Designing a nanobody against holo-[acyl-carrier-protein] synthase

The target, holo-[acyl-carrier-protein] synthase from Methylorubrum extorquens: MILGIGTDLCDIRRIESSLERFGDRFTHRVFTDGERGKCDQRAARGPSYARRFAAKEACAKALGTGMSQGVFWRDMEVVNLPSGQPTLNLTGGAREQLARMVPAGHEARLHLTLTDEPPLAQAFVIIEAVPITATS

The starting nanobody, numbered sequentially along its chain: DVQLVESGGGLVQAGGSLRLSCAASGFTVRNYHMYWGRQAPGKGREWVSFIVAKSGSTAYASSVKGRFTISRDNAKNTLYLQMNNLKPEDTALYYCAKLGDPNKEGSKSSWGQGTQVTVSS

In silico complex, binder last:
């Protein structure tokens, strides 16, 4: 069953402006060390940061809290699996909120889609509850 | 070539039913997150119903929950929206959408041109 869905559009040009104007102050406040490492190795880092910004907004919407109730930007980390598949690693207040949403006998499965529709980046976050597999 | 072709729209009285179809080509519907969206005159686009890749878990916007049912037929590579107990506020252009490849970031989403649904009072 689906517990939550969130989507967000992020103007890449506004992210590029923030990178230019505020640099590390902006990136350290919003993004984890892992995210900055991934984004900063790209030839055009603006779109990468914009996708992650949109992912965090979409995730906060899917949790039903927005950036409130102890859910902070850095608690919602975009990570890539070895296959290249993007997903979210939730910590702190985001993880606590996710745990409150999941029914007994279920575990959370997060689906993250990151899309470029220039000049916009788009993210979709889907929180799915799946039954914990048991022999009985 | 990814292509999405919606059909099944039309004029219907309030309380009536319609079944929308989205014939897909260029990709396998089961492997992608897909949704039905709509756009009413003077309003922005909104998602209506969602189906998760592989698992087929579904979700609905609160305005249509209990009245609309999304489904897919993997053999026909087609997505459906069954709309029951239609209301005038359901009047909109309905479109199906395929999200980008869930296994890589930056891939494009696709959507069709839509099919018009008009609900008269």
């Amino acid at each position: 069953m689906i517990l939550g869905i969130g989507t967000d559009l992020c103007d890449i040009r506004r992210i590029e402006s923030s990178l230019e104007r505020f640099g590390d102050r902006f990136t350290h406040r919003v993004f984890t060390d892992g995210e900055r490492g991934k984004c900063d190795q790209r030839a055009a880092r603006g779109p990468s940061y914009a996708r992650r910004f949109a992912a965090k907004e979409a995730c906060a919407k899917a949790l039903g809290t927005g950036m409130s109730q102890g859910v902070f930007w850095r608690d919602m980390e975009v990570v890539n699996l070895p296959s290249g598949q993007p997903t979210l690693n939730l910590t702190g207040g985001a993880r606590e909120q996710l745990a409150r949403m999941v029914p007994a006998g279920h575990e959370a499965r997060l689906h993250l889609t990151l899309t470029d529709e220039p000049p916009l980046a788009q993210a979709f976050v889907i929180i799915e509850a799946v039954p914990i597999t048991a022999t009985s | 070539d990814v292509q999405l072709v919606e059909s099944g729209g039309g004029l219907v009285q309030a309380g009536g039913s319609l079944r929308l179809s989205c014939a897909a080509s260029g990709f396998t519907v089961r492997n992608y997150h897909m949704y039905w969206g709509r756009q009413a005159p003077g309003k922005g686009r909104e998602w209506v119903s969602f189906i998760v890749a592989k698992s087929g878990s579904t979700a609905y916007a609160s305005s249509v929950k209990g009245r609309f049912t999304i489904s897919r037929d993997n053999a026909k590579n087609t997505l459906y929206l069954q709309m029951n107990n239609l209301k005038p506020e359901d009047t909109a252009l309905y479109y199906c959408a395929k999200l980008g490849d869930p296994n890589k970031e930056g891939s494009k989403s696709s959507w069709g041109q839509g099919t018009q649904v008009t609900v008269s009072s």

All structures and outcomes described here were predicted by computation, and none was measured in an experiment.

1. The first step combined Ser57Ala in the binder's CDR2 with Asn103Tyr and Ser109Thr in CDR3. Ser57 had touched target Ile2 and hydrogen-bonded to target Glu128, Asn103 had shared a backbone hydrogen bond with target Gln85, and Ser109 had grazed the surface. Predicted binding was essentially unchanged, so the starting design stayed. Ala57 lay against target Met1 and Ile2, and Tyr103 against target Ser83. The new packing may have offset the lost hydrogen bonds.

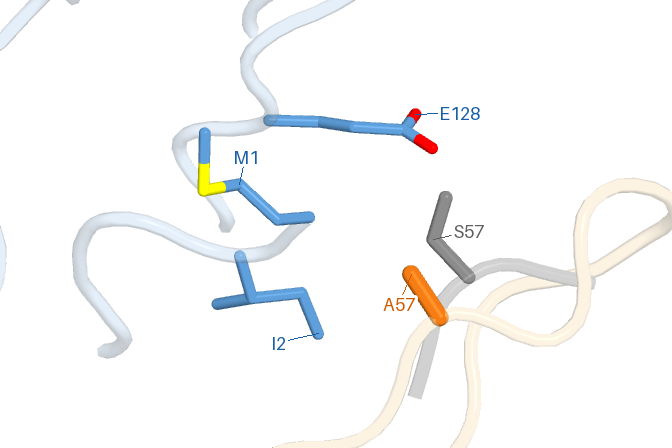
Ser57Ala with target Met1, Ile2 and Glu128, showing the old side chain in gray, the new one in orange and target residues in blue. Dashes in these pictures mark polar contacts in a single prediction; a bond that most other predictions lack is treated as absent in the text.

2. Val52Met changed a CDR2 residue that rested on target Ile2 and His111. The modeled complex suggested tighter binding, and this became the best design so far. Met52 kept the Ile2 contact and reached target Glu128 in place of His111, while binder Phe50 also met Ile2. The longer, flexible side chain probably improved packing around Ile2, outweighing contacts lost by binder His33 and Ser55.

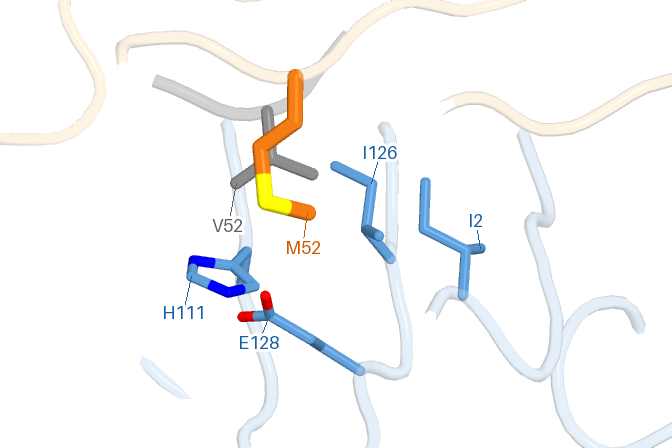
Val52Met with target Ile2, His111, Ile126 and Glu128.

3. Tyr35Phe removed the hydroxyl from a CDR1 ring that lay against target Phe124. The prediction was that, if tested, it would probably come out behind the best design so far, and Tyr35 stayed. Phe35 still met Phe124, and hydrogen bonds appeared elsewhere, so the contacts did not explain the result.

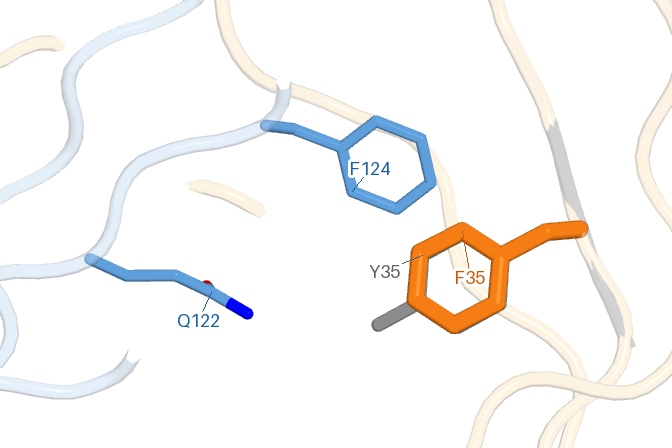
Tyr35Phe with target Gln122 and Phe124.

4. Asn103Tyr, Glu105Met and Ser109Thr were made together in CDR3. Asn103 and Ser109 had made only faint contact, whereas Glu105 had formed salt bridges with target Arg51 and Arg52, hydrogen-bonded to target Asn80 and touched target Leu114. The mutations compromised predicted affinity and were dropped. Met105 packed against target Pro86 and Leu114, Tyr103 met target Gln85, and Thr109 met target Thr115, while binder Gly106 lost its backbone bond to Leu114. Removing the charge that paired with the arginines was the likeliest cause, although that mutation was never tried alone.

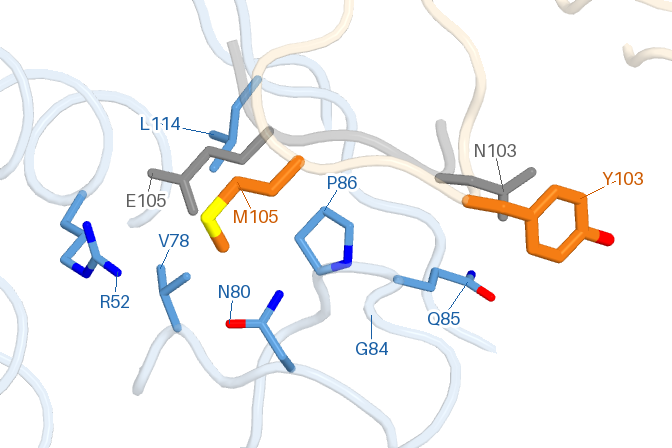
Glu105Met and Asn103Tyr with target residues including Arg52, Asn80, Gln85, Pro86 and Leu114.

5. This step combined Ser57Glu, Lys104Phe and Glu105Phe. Ser57 had touched target Ile2, Lys104 in CDR3 had brushed target Pro86 and Leu114, and Glu105 had paired with the target's arginines. Predicted binding was greatly reduced, and none of the mutations was kept. The binder shifted position, with Glu57 bonding to the backbone of target Met1 and Ile2, and Phe104 lying on target Gly84, Gln85 and Pro86. Phe105 found no stable partner. An aromatic ring plausibly could not replace a carboxylate at this basic site, but the other mutations may have contributed.

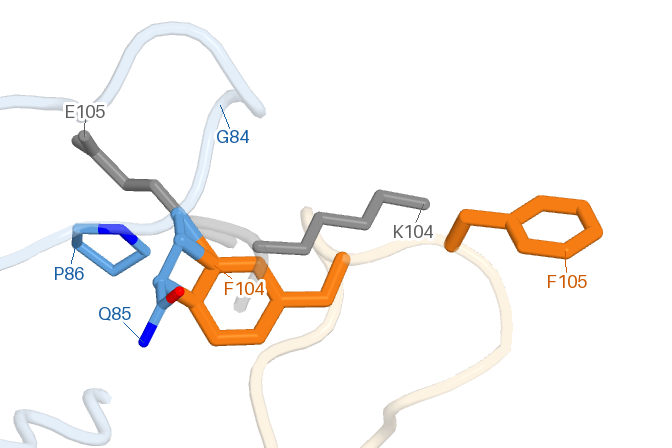
Glu105Phe and Lys104Phe with target Gly84, Gln85 and Pro86, the old binder laid onto the new pose.

6. His33Asn altered a CDR1 residue that now only skimmed target His111 and Ile126. The modeled complex suggested no real change in binding, and His33 stayed. Asn33 remained in light contact with Ile126, so this position probably contributed little with either side chain.

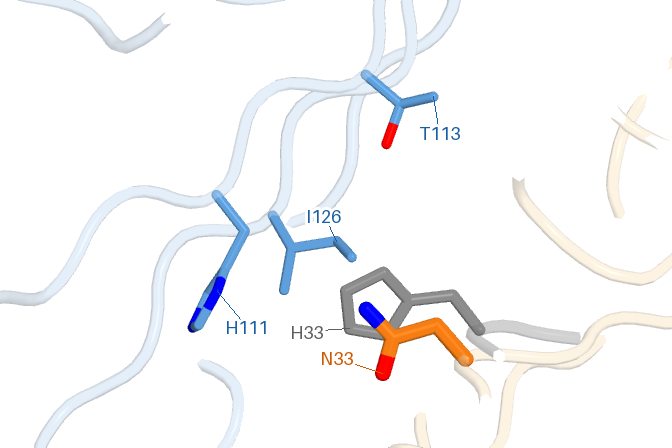
His33Asn with target His111, Thr113 and Ile126.

7. Ser109Ile put a branched hydrophobic side chain where serine had grazed target Thr115 and Gln122. It was expected to come out level with the best design so far, and was not kept. Ile109 packed against Thr115, but binder Glu105 lost its packing against target Arg51. Such small gains and losses may have canceled.

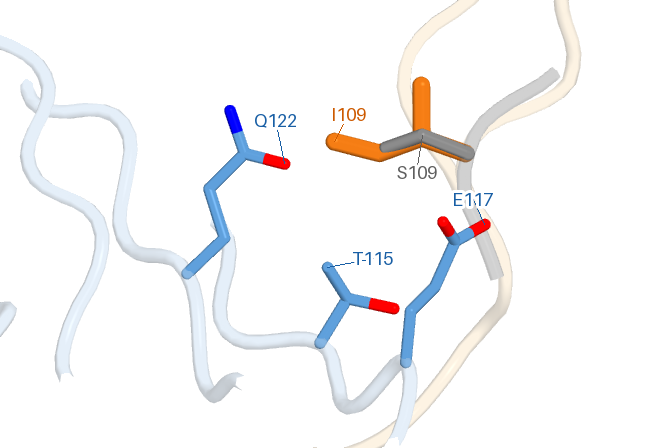
Ser109Ile with target Thr115, Glu117 and Gln122.

8. Asn103Gly removed a CDR3 side chain that sat loosely beside target Gly84, Gln85 and Pro86. The mutation slightly boosted predicted affinity and was carried forward with Met52. Gly103 formed a backbone hydrogen bond with Gln85, as Asn103 had in the starting design. Glycine allows a wider range of backbone angles, which may have eased the loop's approach to the target strand.

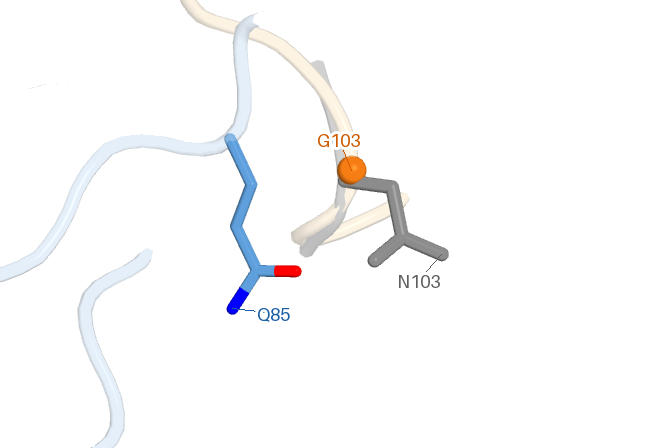
Asn103Gly with target Gln85.

9. Lys104Thr shortened a CDR3 residue that lightly touched target Gly84, Gln85, Pro86 and Leu114. Predicted binding was about the same, so Lys104 stayed. Thr104 made similarly faint contact. Framework Arg45 of the binder gained a salt bridge with target Glu117, while binder Glu105 lost its hydrogen bond to target Asn80. The lysine's charge appeared dispensable.

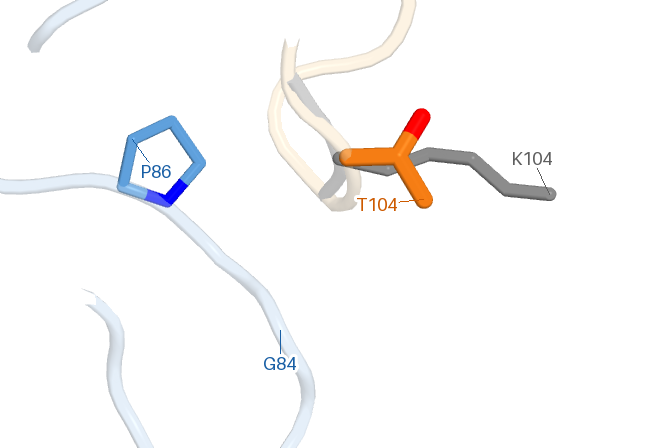
Lys104Thr with target Gly84 and Pro86.

10. Gly106Ser added a small side chain to a CDR3 residue whose backbone hydrogen-bonded to that of target Leu114. The modeled complex suggested unchanged binding, and the mutation was set aside. Ser106 leaned on target Arg51, binder Ser107 took over the bond to Leu114, and binder Gly103 lost its bond to target Gln85. The loop seemed to have found another, equally favorable arrangement.

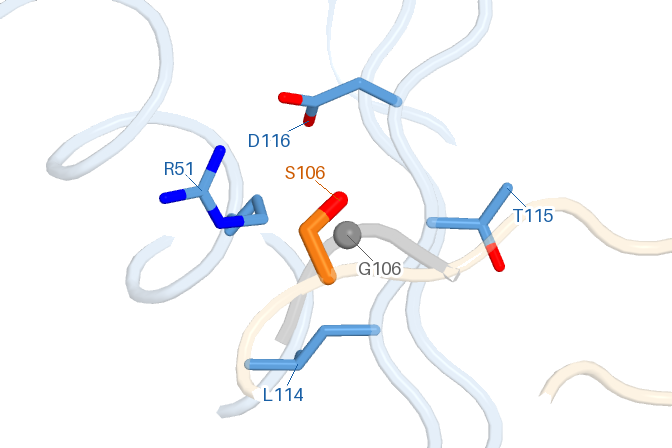
Gly106Ser with target Arg51, Leu114, Thr115 and Asp116.

11. Thr58Leu in CDR2 was combined with Lys104Thr and Ser109Thr. All the old residues had made marginal contact: Thr58 near target Ile2, Lys104 near target Pro86, and Ser109 near target Thr115. The variant was expected to tie with the best design so far, and was not adopted. Leu58 and Thr104 stayed peripheral, while Thr109 hydrogen-bonded to Thr115 and binder Ser107 bonded to the same strand. Lost bonds to target Gln85 and Asn80 may have offset these gains.

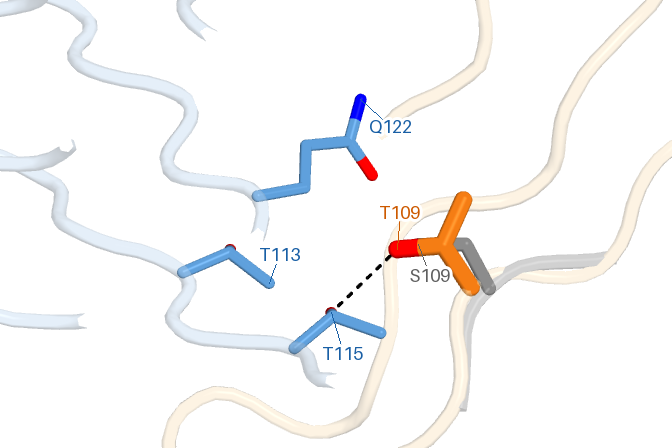
Ser109Thr with target Thr113, Thr115 and Gln122.

12. Gly106Asp placed a carboxylate on the residue whose backbone paired with target Leu114. The mutation compromised predicted affinity and was discarded. Asp106 only brushed target Leu114 and Asp116, and the backbone bonds to target Leu114 and Gln85 were lost. Serine here had cost the same bonds without penalty, but this time binder Ser107 did not take over at Leu114. That difference, perhaps with repulsion from Asp116, could explain the result.

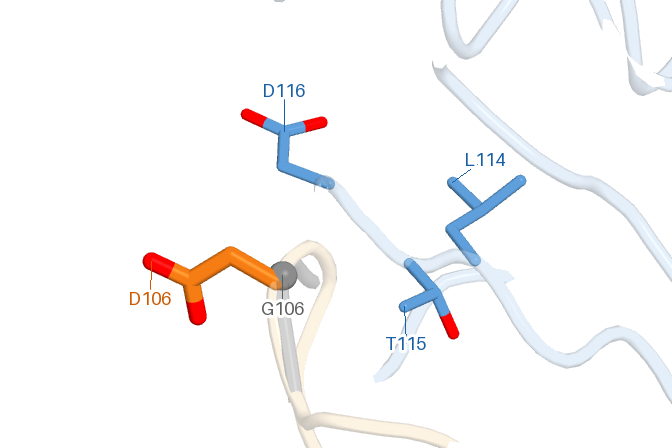
Gly106Asp with target Leu114, Thr115 and Asp116.

13. Lys104Thr, Gly106Ser and Ser109Thr were combined in CDR3. Gly106 had held the backbone bond to target Leu114, while Lys104 and Ser109 had hardly engaged the target. Predicted binding improved slightly, making this the best design so far. Thr104 and Ser106 made little contact, but Thr109 both packed against and hydrogen-bonded to target Thr115. Binder Ser107 bonded to the Leu114 backbone, and binder Glu105 gained a backbone hydrogen bond to target Arg51, though the bond to target Gln85 was lost. Lys104Thr and Gly106Ser had each been neutral and Ser109Thr was never tried alone, so the gain could be credited only to the set, which may have seated the loop better along the strand.

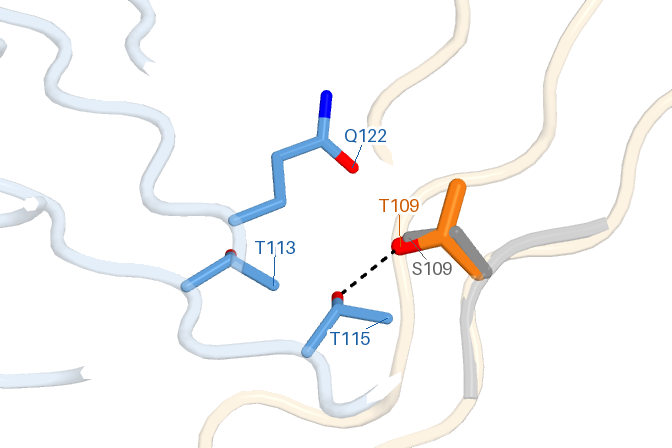
Ser109Thr with target Thr113, Thr115 and Gln122.

14. Ser106Ile enlarged a residue that lay loosely among target Arg51, Leu114 and Asp116. The modeled complex suggested slightly looser binding, so Ser106 stayed. Ile106 packed against Arg51, and binder Glu105 lost its salt bridge and backbone bond to that arginine, gaining links to target Lys38 and Gly84. The bulkier side chain may have disturbed a better pairing made by its neighbor.

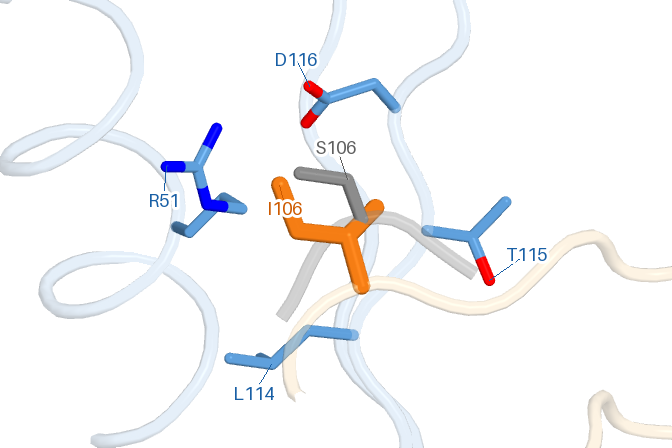
Ser106Ile with target Arg51, Leu114, Thr115 and Asp116.

The best design overall came from step 13 and carried Val52Met, Asn103Gly, Lys104Thr, Gly106Ser and Ser109Thr. It was predicted to bind far better than the starting nanobody.

Its sequence: DVQLVESGGGLVQAGGSLRLSCAASGFTVRNYHMYWGRQAPGKGREWVSFIMAKSGSTAYASSVKGRFTISRDNAKNTLYLQMNNLKPEDTALYYCAKLGDPGTESSKTSWGQGTQVTVSS

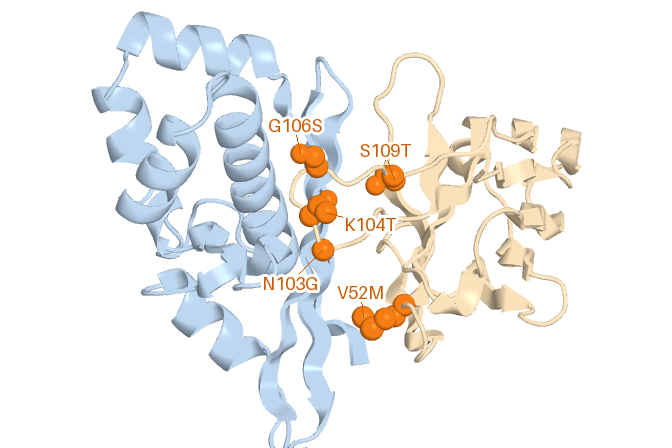
The final complex, with the target in pale blue, the binder in pale orange and the side chains that differ from the start as orange spheres.

The predictions favored a binder that covered the target's hydrophobic strand residues Ile2, Ile5, Phe124 and Ile126 with aromatic and aliphatic side chains. Binder Tyr35, Trp47, Phe50, Met52 and Leu99 supplied much of this cover. Methionine was preferred to valine at position 52, and tyrosine probably to phenylalanine at 35.

In CDR3, they favored glutamate at 105, facing target Arg51, Arg52 and Asn80, and slightly favored glycine at 103. Position 106 suited a small, uncharged residue, with either it or Ser107 bonding to the backbone of target Leu114. Threonine at 109 fitted against target Thr115 as part of a combination, while binder positions 33 and 104 tolerated the single mutations tried. The predictions argued against aspartate or, more mildly, isoleucine at 106, and most strongly against combinations that replaced Glu105 with a hydrophobic residue.